The target is integration host factor subunit alpha from Dinoroseobacter shibae.

Target sequence: MAEKTLTRMDLSDAVFREVGLSRNESAQLVESILTHMSDALVRGESVKISSFGTFSVRDKSARIGRNPKTGEEVPIHPRRVLTFRPSHLMKERVANGNRNR

Starting binder sequence: SKMEMLIALLFVLHLAKKFGGKIDKKALRKYLKLIESGEDDEEKVAKAILAVFDSVRESAKMTKKDFKEGAKSFDEIVAEEAGMEPELEYDDNQ

Computed backbone of the complex, before any changes:
């Protein structure tokens, strides 16, 4: 398994190192940002990352599953998933960075 | 708003951490000053954060694929905080 997922602590470390806030201030800033985003998304609102894109909530459709132990049909409830859509500006900027022309 | 500017900053810092990119400190300080002043000129704010992003993109030699992976990785952190599942799709809207 080669999953390299950054965590909240990795974000706090980045703030500490790059912005120069104390470790406590860095953790509080990251928490404030993530809580703001989380609260908005839980309400079903989008969160714009200025110039980079938008996080949006999508509802996954209900479907019928099957319990493998009993063979019984089991409803799978709708779930909410988070999607990211890059801005038009960012899509062009990353593409241009790949071309040296 | 200041929160939107902070979110964008955190996103760029995430990319720098994930891919080992270097932040141009002058570009960063300029952006931080815009946050402190409450700058509301969206074009000026965009140029400032993109300069910070460009320093990361160039130093880490980020590809389009890397950006998708970075956005997905950031999405995973946010989704965990919100109690949601991350979406694997990268919506490349035309």
């Amino acid at each position: 398994m080669a999953e390299k997922t950054l965590t909240r602590m990795d974000l706090s470390d980045a703030v500490f190192r790059e912005v120069g806030l104390s470790r406590n201030e860095s953790a509080q800033l990251v928490e404030s940002i993530l809580t703001h985003m989380s609260d908005a998304l839980v309400r079903g609102e989008s969160v714009k990352i200025s110039s980079f894109g938008t996080f949006s909530v999508r509802d996954k459709s209900a479907r019928i599953g099957r319990n493998p132990k009993t063979g019984e049909e089991v409803p799978i409830h709708p779930r909410r998933v988070l999607t990211f859509r890059p801005s038009h500006l960012m899509k062009e900027r990353v593409a241009n960075g790949n071309r040296n022309r | 708003s200041k929160m939107e500017m902070l979110i964008a900053l955190l996103f760029v810092l995430h990319l720098a951490k994930k891919f080992g990119g270097k932040i141009d400190k002058k570009a960063l300080r300029k952006y931080l000053k815009l946050i402190e002043s409450g700058e509301d000129d969206e074009e000026k704010v965009a140029k400032a954060i993109l300069a910070v992003f460009d320093s990361v993109r160039e130093s880490a030699k980020m590809t389009k694929k890397d950006f998708k992976e970075g956005a997905k990785s950031f999405d995973e952190i946010v989704a965990e905080e919100a109690g949601m599942e991350p979406e694997l799709e990268y919506d490349d809207n035309q």

All structures and binding outcomes described here come from computation, not from experiment.

## Design 1: T63N and A82S

With T63N and A82S, the binder ranks about level with its parent, the best design so far and here the starting sequence. In the binder's fourth helix, S82 keeps alanine's contact with target S38 and adds a hydrogen bond. Loop residue 63 stays at the fringe, grazing target V94. The new bond may merely replace one to water, and neither replacement is kept.

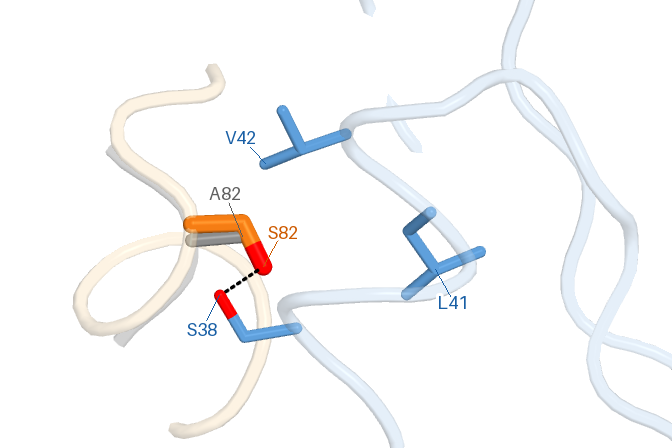
A82S beside target S38, L41 and V42, with the old side chain gray, the new one orange and target residues blue. Only one of the repeated predictions is pictured each time, with dashes for its possible hydrogen bonds; the text goes by what most predictions agree on, which may be fewer bonds.

## Design 2: D75L and Y90W

Together, D75L and Y90W are predicted to boost binding. In the fourth helix, D75 holds a charge against hydrophobic target F55 and L82; leucine keeps these neighbors and adds T83 and F84. Binder loop residue Y90 has no lasting partner, whereas tryptophan rests on target P86, K91 and V94. Either replacement could help by burying more nonpolar surface, and both pass to the new parent.

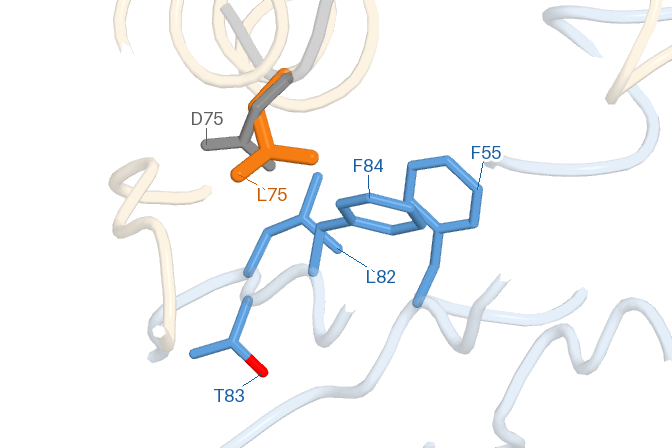
D75L with target F55, L82, T83 and F84.

## Design 3: K61A and A79L

K61A and A79L leave predicted affinity essentially unchanged. Shortening binder loop residue 61 removes only a glancing contact with target N98, while leucine at helical position 79 meets target L82 just as alanine does. The parent stays.

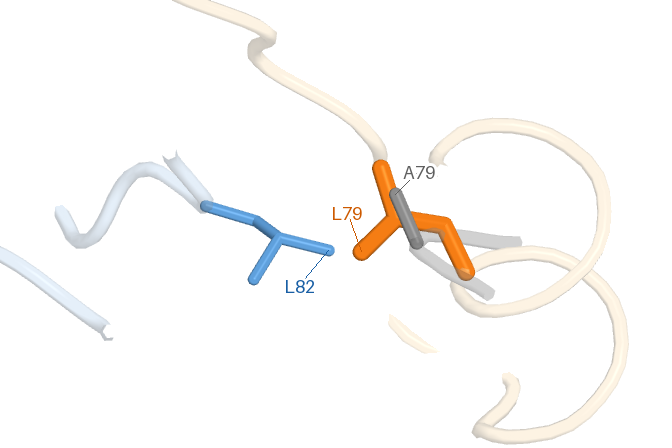
A79L next to target L82.

## Design 4: F67L and A71S

Predicted affinity increases slightly with F67L and A71S, both in the fourth helix. L67 retains target M90 and V94 and trades P86 for K91, while residue 71 lies against target F84 before and after. Leucine may fit this patch a little better than a rigid ring, though its effect cannot be separated from the serine's. Both are carried forward.

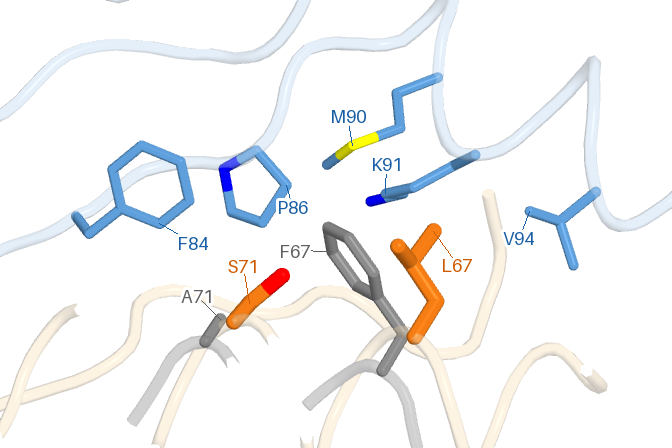
F67L and A71S among target F84, P86, M90, K91 and V94.

## Design 5: L75M and V78I

The design carrying L75M and V78I ranks lower than the parent. M75 keeps target F55 and F84 but exchanges L82 for T83. One helical turn away, I78 keeps target M37 and L82 but loses F55. Since both side chains remain hydrophobic, shape is a likelier cause than polarity. The pair is dropped.

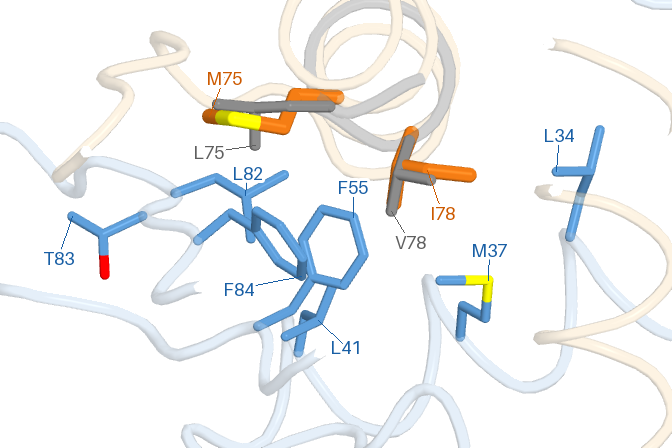
L75M and V78I with target M37, F55, L82, T83 and F84.

## Design 6: M3K and Q94Y

M3K combined with Q94Y is predicted to diminish binding. In the binder's first helix, M3 lies against target I33 and H36; lysine gives up I33 and hydrogen-bonds to S32 and H36. At the binder's C terminus, tyrosine still touches target H88 but lacks glutamine's hydrogen bond. Either loss could matter, and neither replacement is retained.

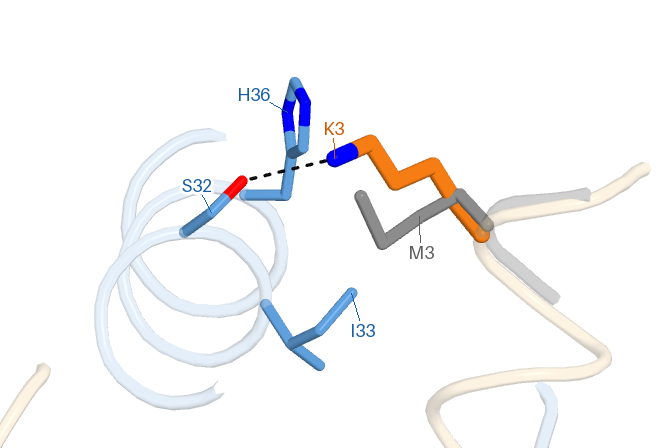
M3K near target S32, I33 and H36.

## Design 7: D54Q and E89V

With D54Q and E89V, predicted affinity decreases. In the third helix, the salt bridge from D54 to target R93 becomes a hydrogen bond from neutral glutamine. Binder V89 preserves the backbone pairing with target F84 but cannot form glutamate's salt bridge to R85. Losing charged partners for these arginines plausibly explains the decline, and the parent stands.

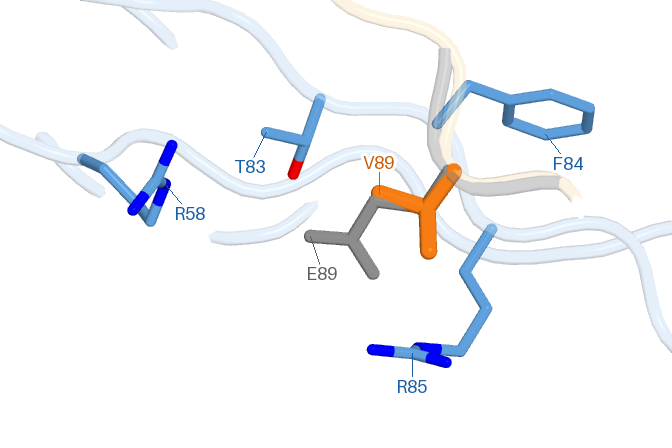
E89V with target R58, T83, F84 and R85.

## Design 8: R57I and V78I

R57I with V78I ranks about the same as the parent. In the third helix, I57 keeps arginine's contact with target V94 and adds R93. This time I78 holds all of valine's target partners: M37, F55 and L82. That points toward L75M, or the combination, as the problem in design 5, although compensation by R57I is possible. Neither is adopted.

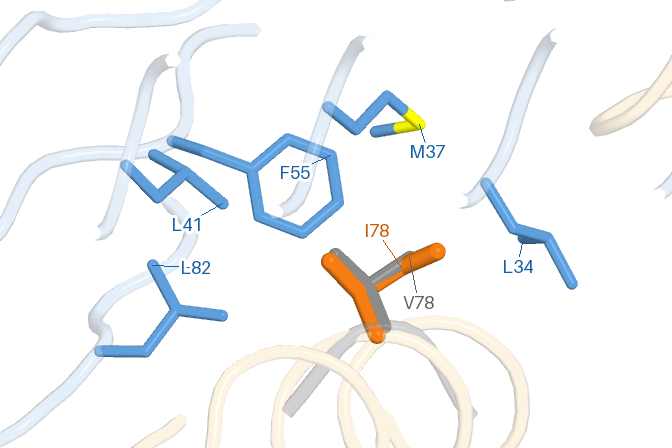
V78I among target L34, M37, L41, F55 and L82.

## Design 9: M3N

M3N alone makes little difference to predicted affinity. Asparagine maintains methionine's contacts with target I33 and H36 and adds a hydrogen bond to the histidine. Polarity at binder position 3 therefore seems tolerable, and is unlikely by itself to explain design 6. The parent keeps methionine.

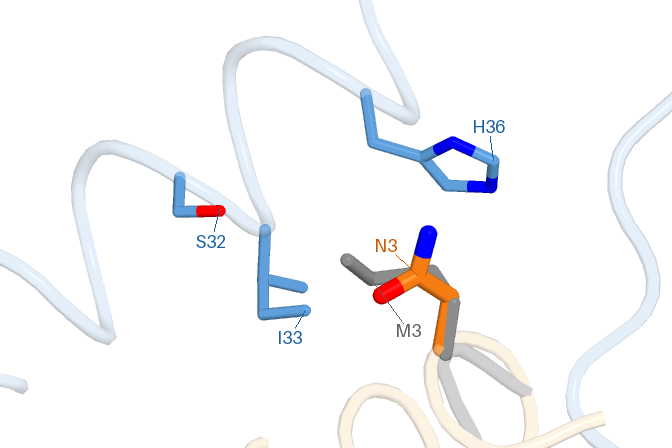
M3N beside target S32, I33 and H36.

## Design 10: D54W and A79M

Predicted affinity is lower with D54W and A79M. W54 spreads over target R93, G97 and N98 but forfeits the salt bridge to R93, and M79 reaches target L41 as well as L82. The binder also shifts on the target, perhaps to accommodate the added bulk. As in design 7, the lost aspartate is a suspect without being isolated. Both replacements are discarded.

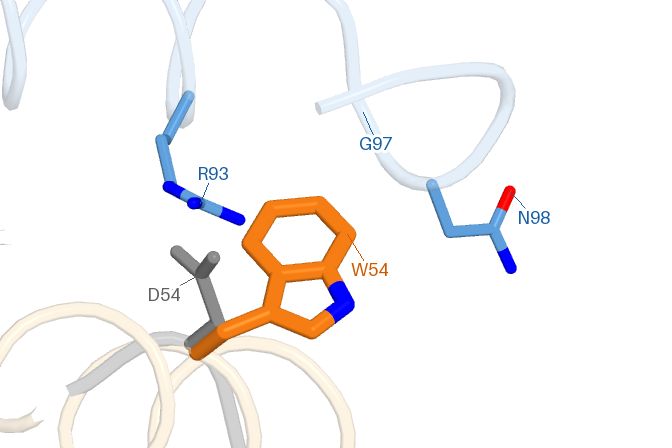
D54W near target R93, G97 and N98, with the old binder superimposed on the new pose.

## Design 11: A79L

On its own, A79L ranks level with the parent. Target L82 remains the partner of this residue, suggesting that the extra carbons find little useful surface to cover. Alanine stays.

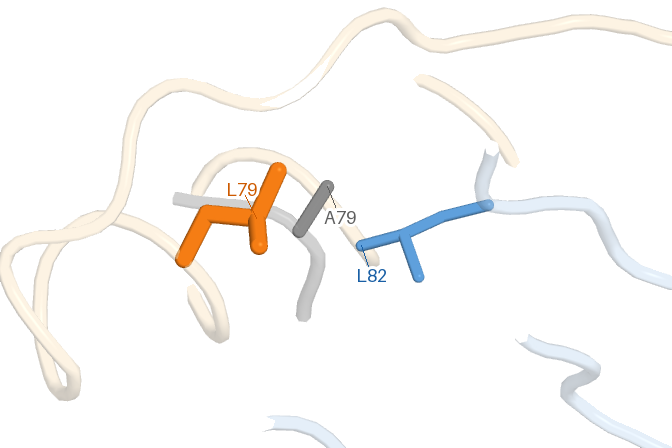
A79L against target L82.

## Design 12: A8K

A8K is predicted to boost binding slightly. In the first helix, alanine touches only target F52. Lysine also reaches target I49 and hydrogen-bonds to the backbone and side chain of S50, while binder E4 gains similar contacts with I49 and S50. Lysine probably suits this site because its hydrocarbon stem covers nonpolar residues while its amino group meets a polar loop. This design becomes the parent.

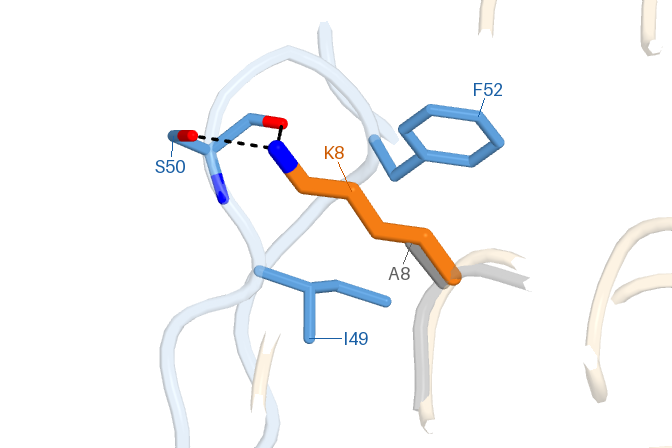
A8K with target I49, S50 and F52.

## Design 13: K18H and E81K

Predicted affinity holds steady with K18H and E81K. In the first helix, H18 stays against target L6 but loses lysine's hydrogen bond to the backbone of target K4. In the fourth, reversing the charge at 81 turns a salt bridge with target R8 into a like-charge encounter. A new salt bridge to target E31 and a hydrogen bond to T35 may offset these costs. The parent is unchanged.

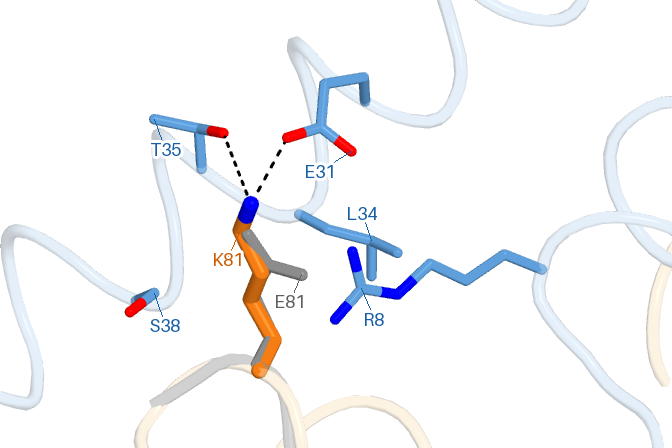
E81K among target R8, E31, L34, T35 and S38.

## Design 14: L10M and E81V

L10M with E81V ranks about even with the parent. In the first helix, M10 adds target V30 and L34 to leucine's partners, L11 and I33. Binder V81 touches target R8 and L34 but loses the salt bridge to R8 and the backbone hydrogen bond to S38. Added packing may balance the polar losses, or both effects may be small. Neither is kept.

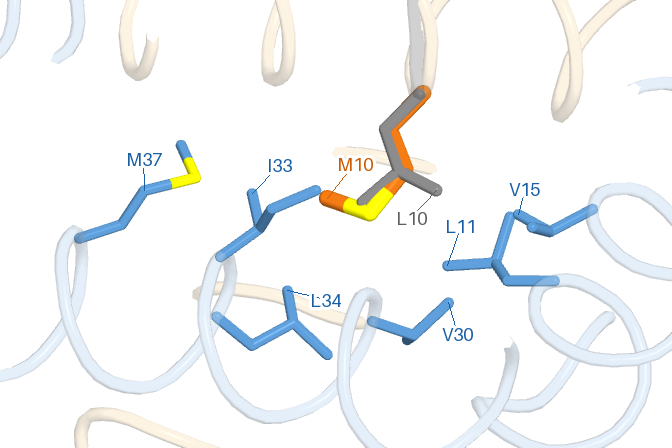
L10M among target L11, V15, V30, I33, L34 and M37.

## The final design and the target's preferences

Design 12 is the best overall. It carries A8K, F67L, A71S, D75L and Y90W, and its predicted affinity is far higher than that of the starting binder.

Final binder sequence: SKMEMLIKLLFVLHLAKKFGGKIDKKALRKYLKLIESGEDDEEKVAKAILAVFDSVRESAKMTKKDLKEGSKSFLEIVAEEAGMEPELEWDDNQ

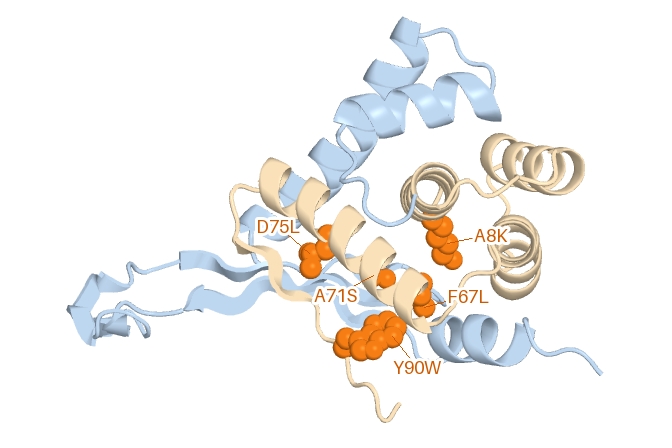
The final complex, with the target pale blue, the binder pale orange and side chains that differ from the start as orange spheres.

The predictions favor a broad hydrophobic interface with polar edges. Binder L6, I7 and L10 cover the target's helical surface around I33 and M37, F11 and V12 meet target F52, and binder residues 85, 87 and 89 pair with the backbone of a target strand.

The clearest predicted gain comes jointly from leucine at 75, against target F55, L82 and F84, and tryptophan at 90, against target P86 and K91. Smaller gains come from L67 together with S71, and from lysine at 8, whose polar tip reaches target S50.

The predictions also favor keeping acidic binder residues at 54 and 89, opposite target R93 and R85, although that evidence comes from paired replacements. They disfavor L75M with V78I, M3K with Q94Y, and the bulky pair D54W and A79M. Binder positions 3, 79, 81 and 82 tolerate some variation, but an extra hydrogen bond or a larger side chain there brings no evident gain in predicted affinity.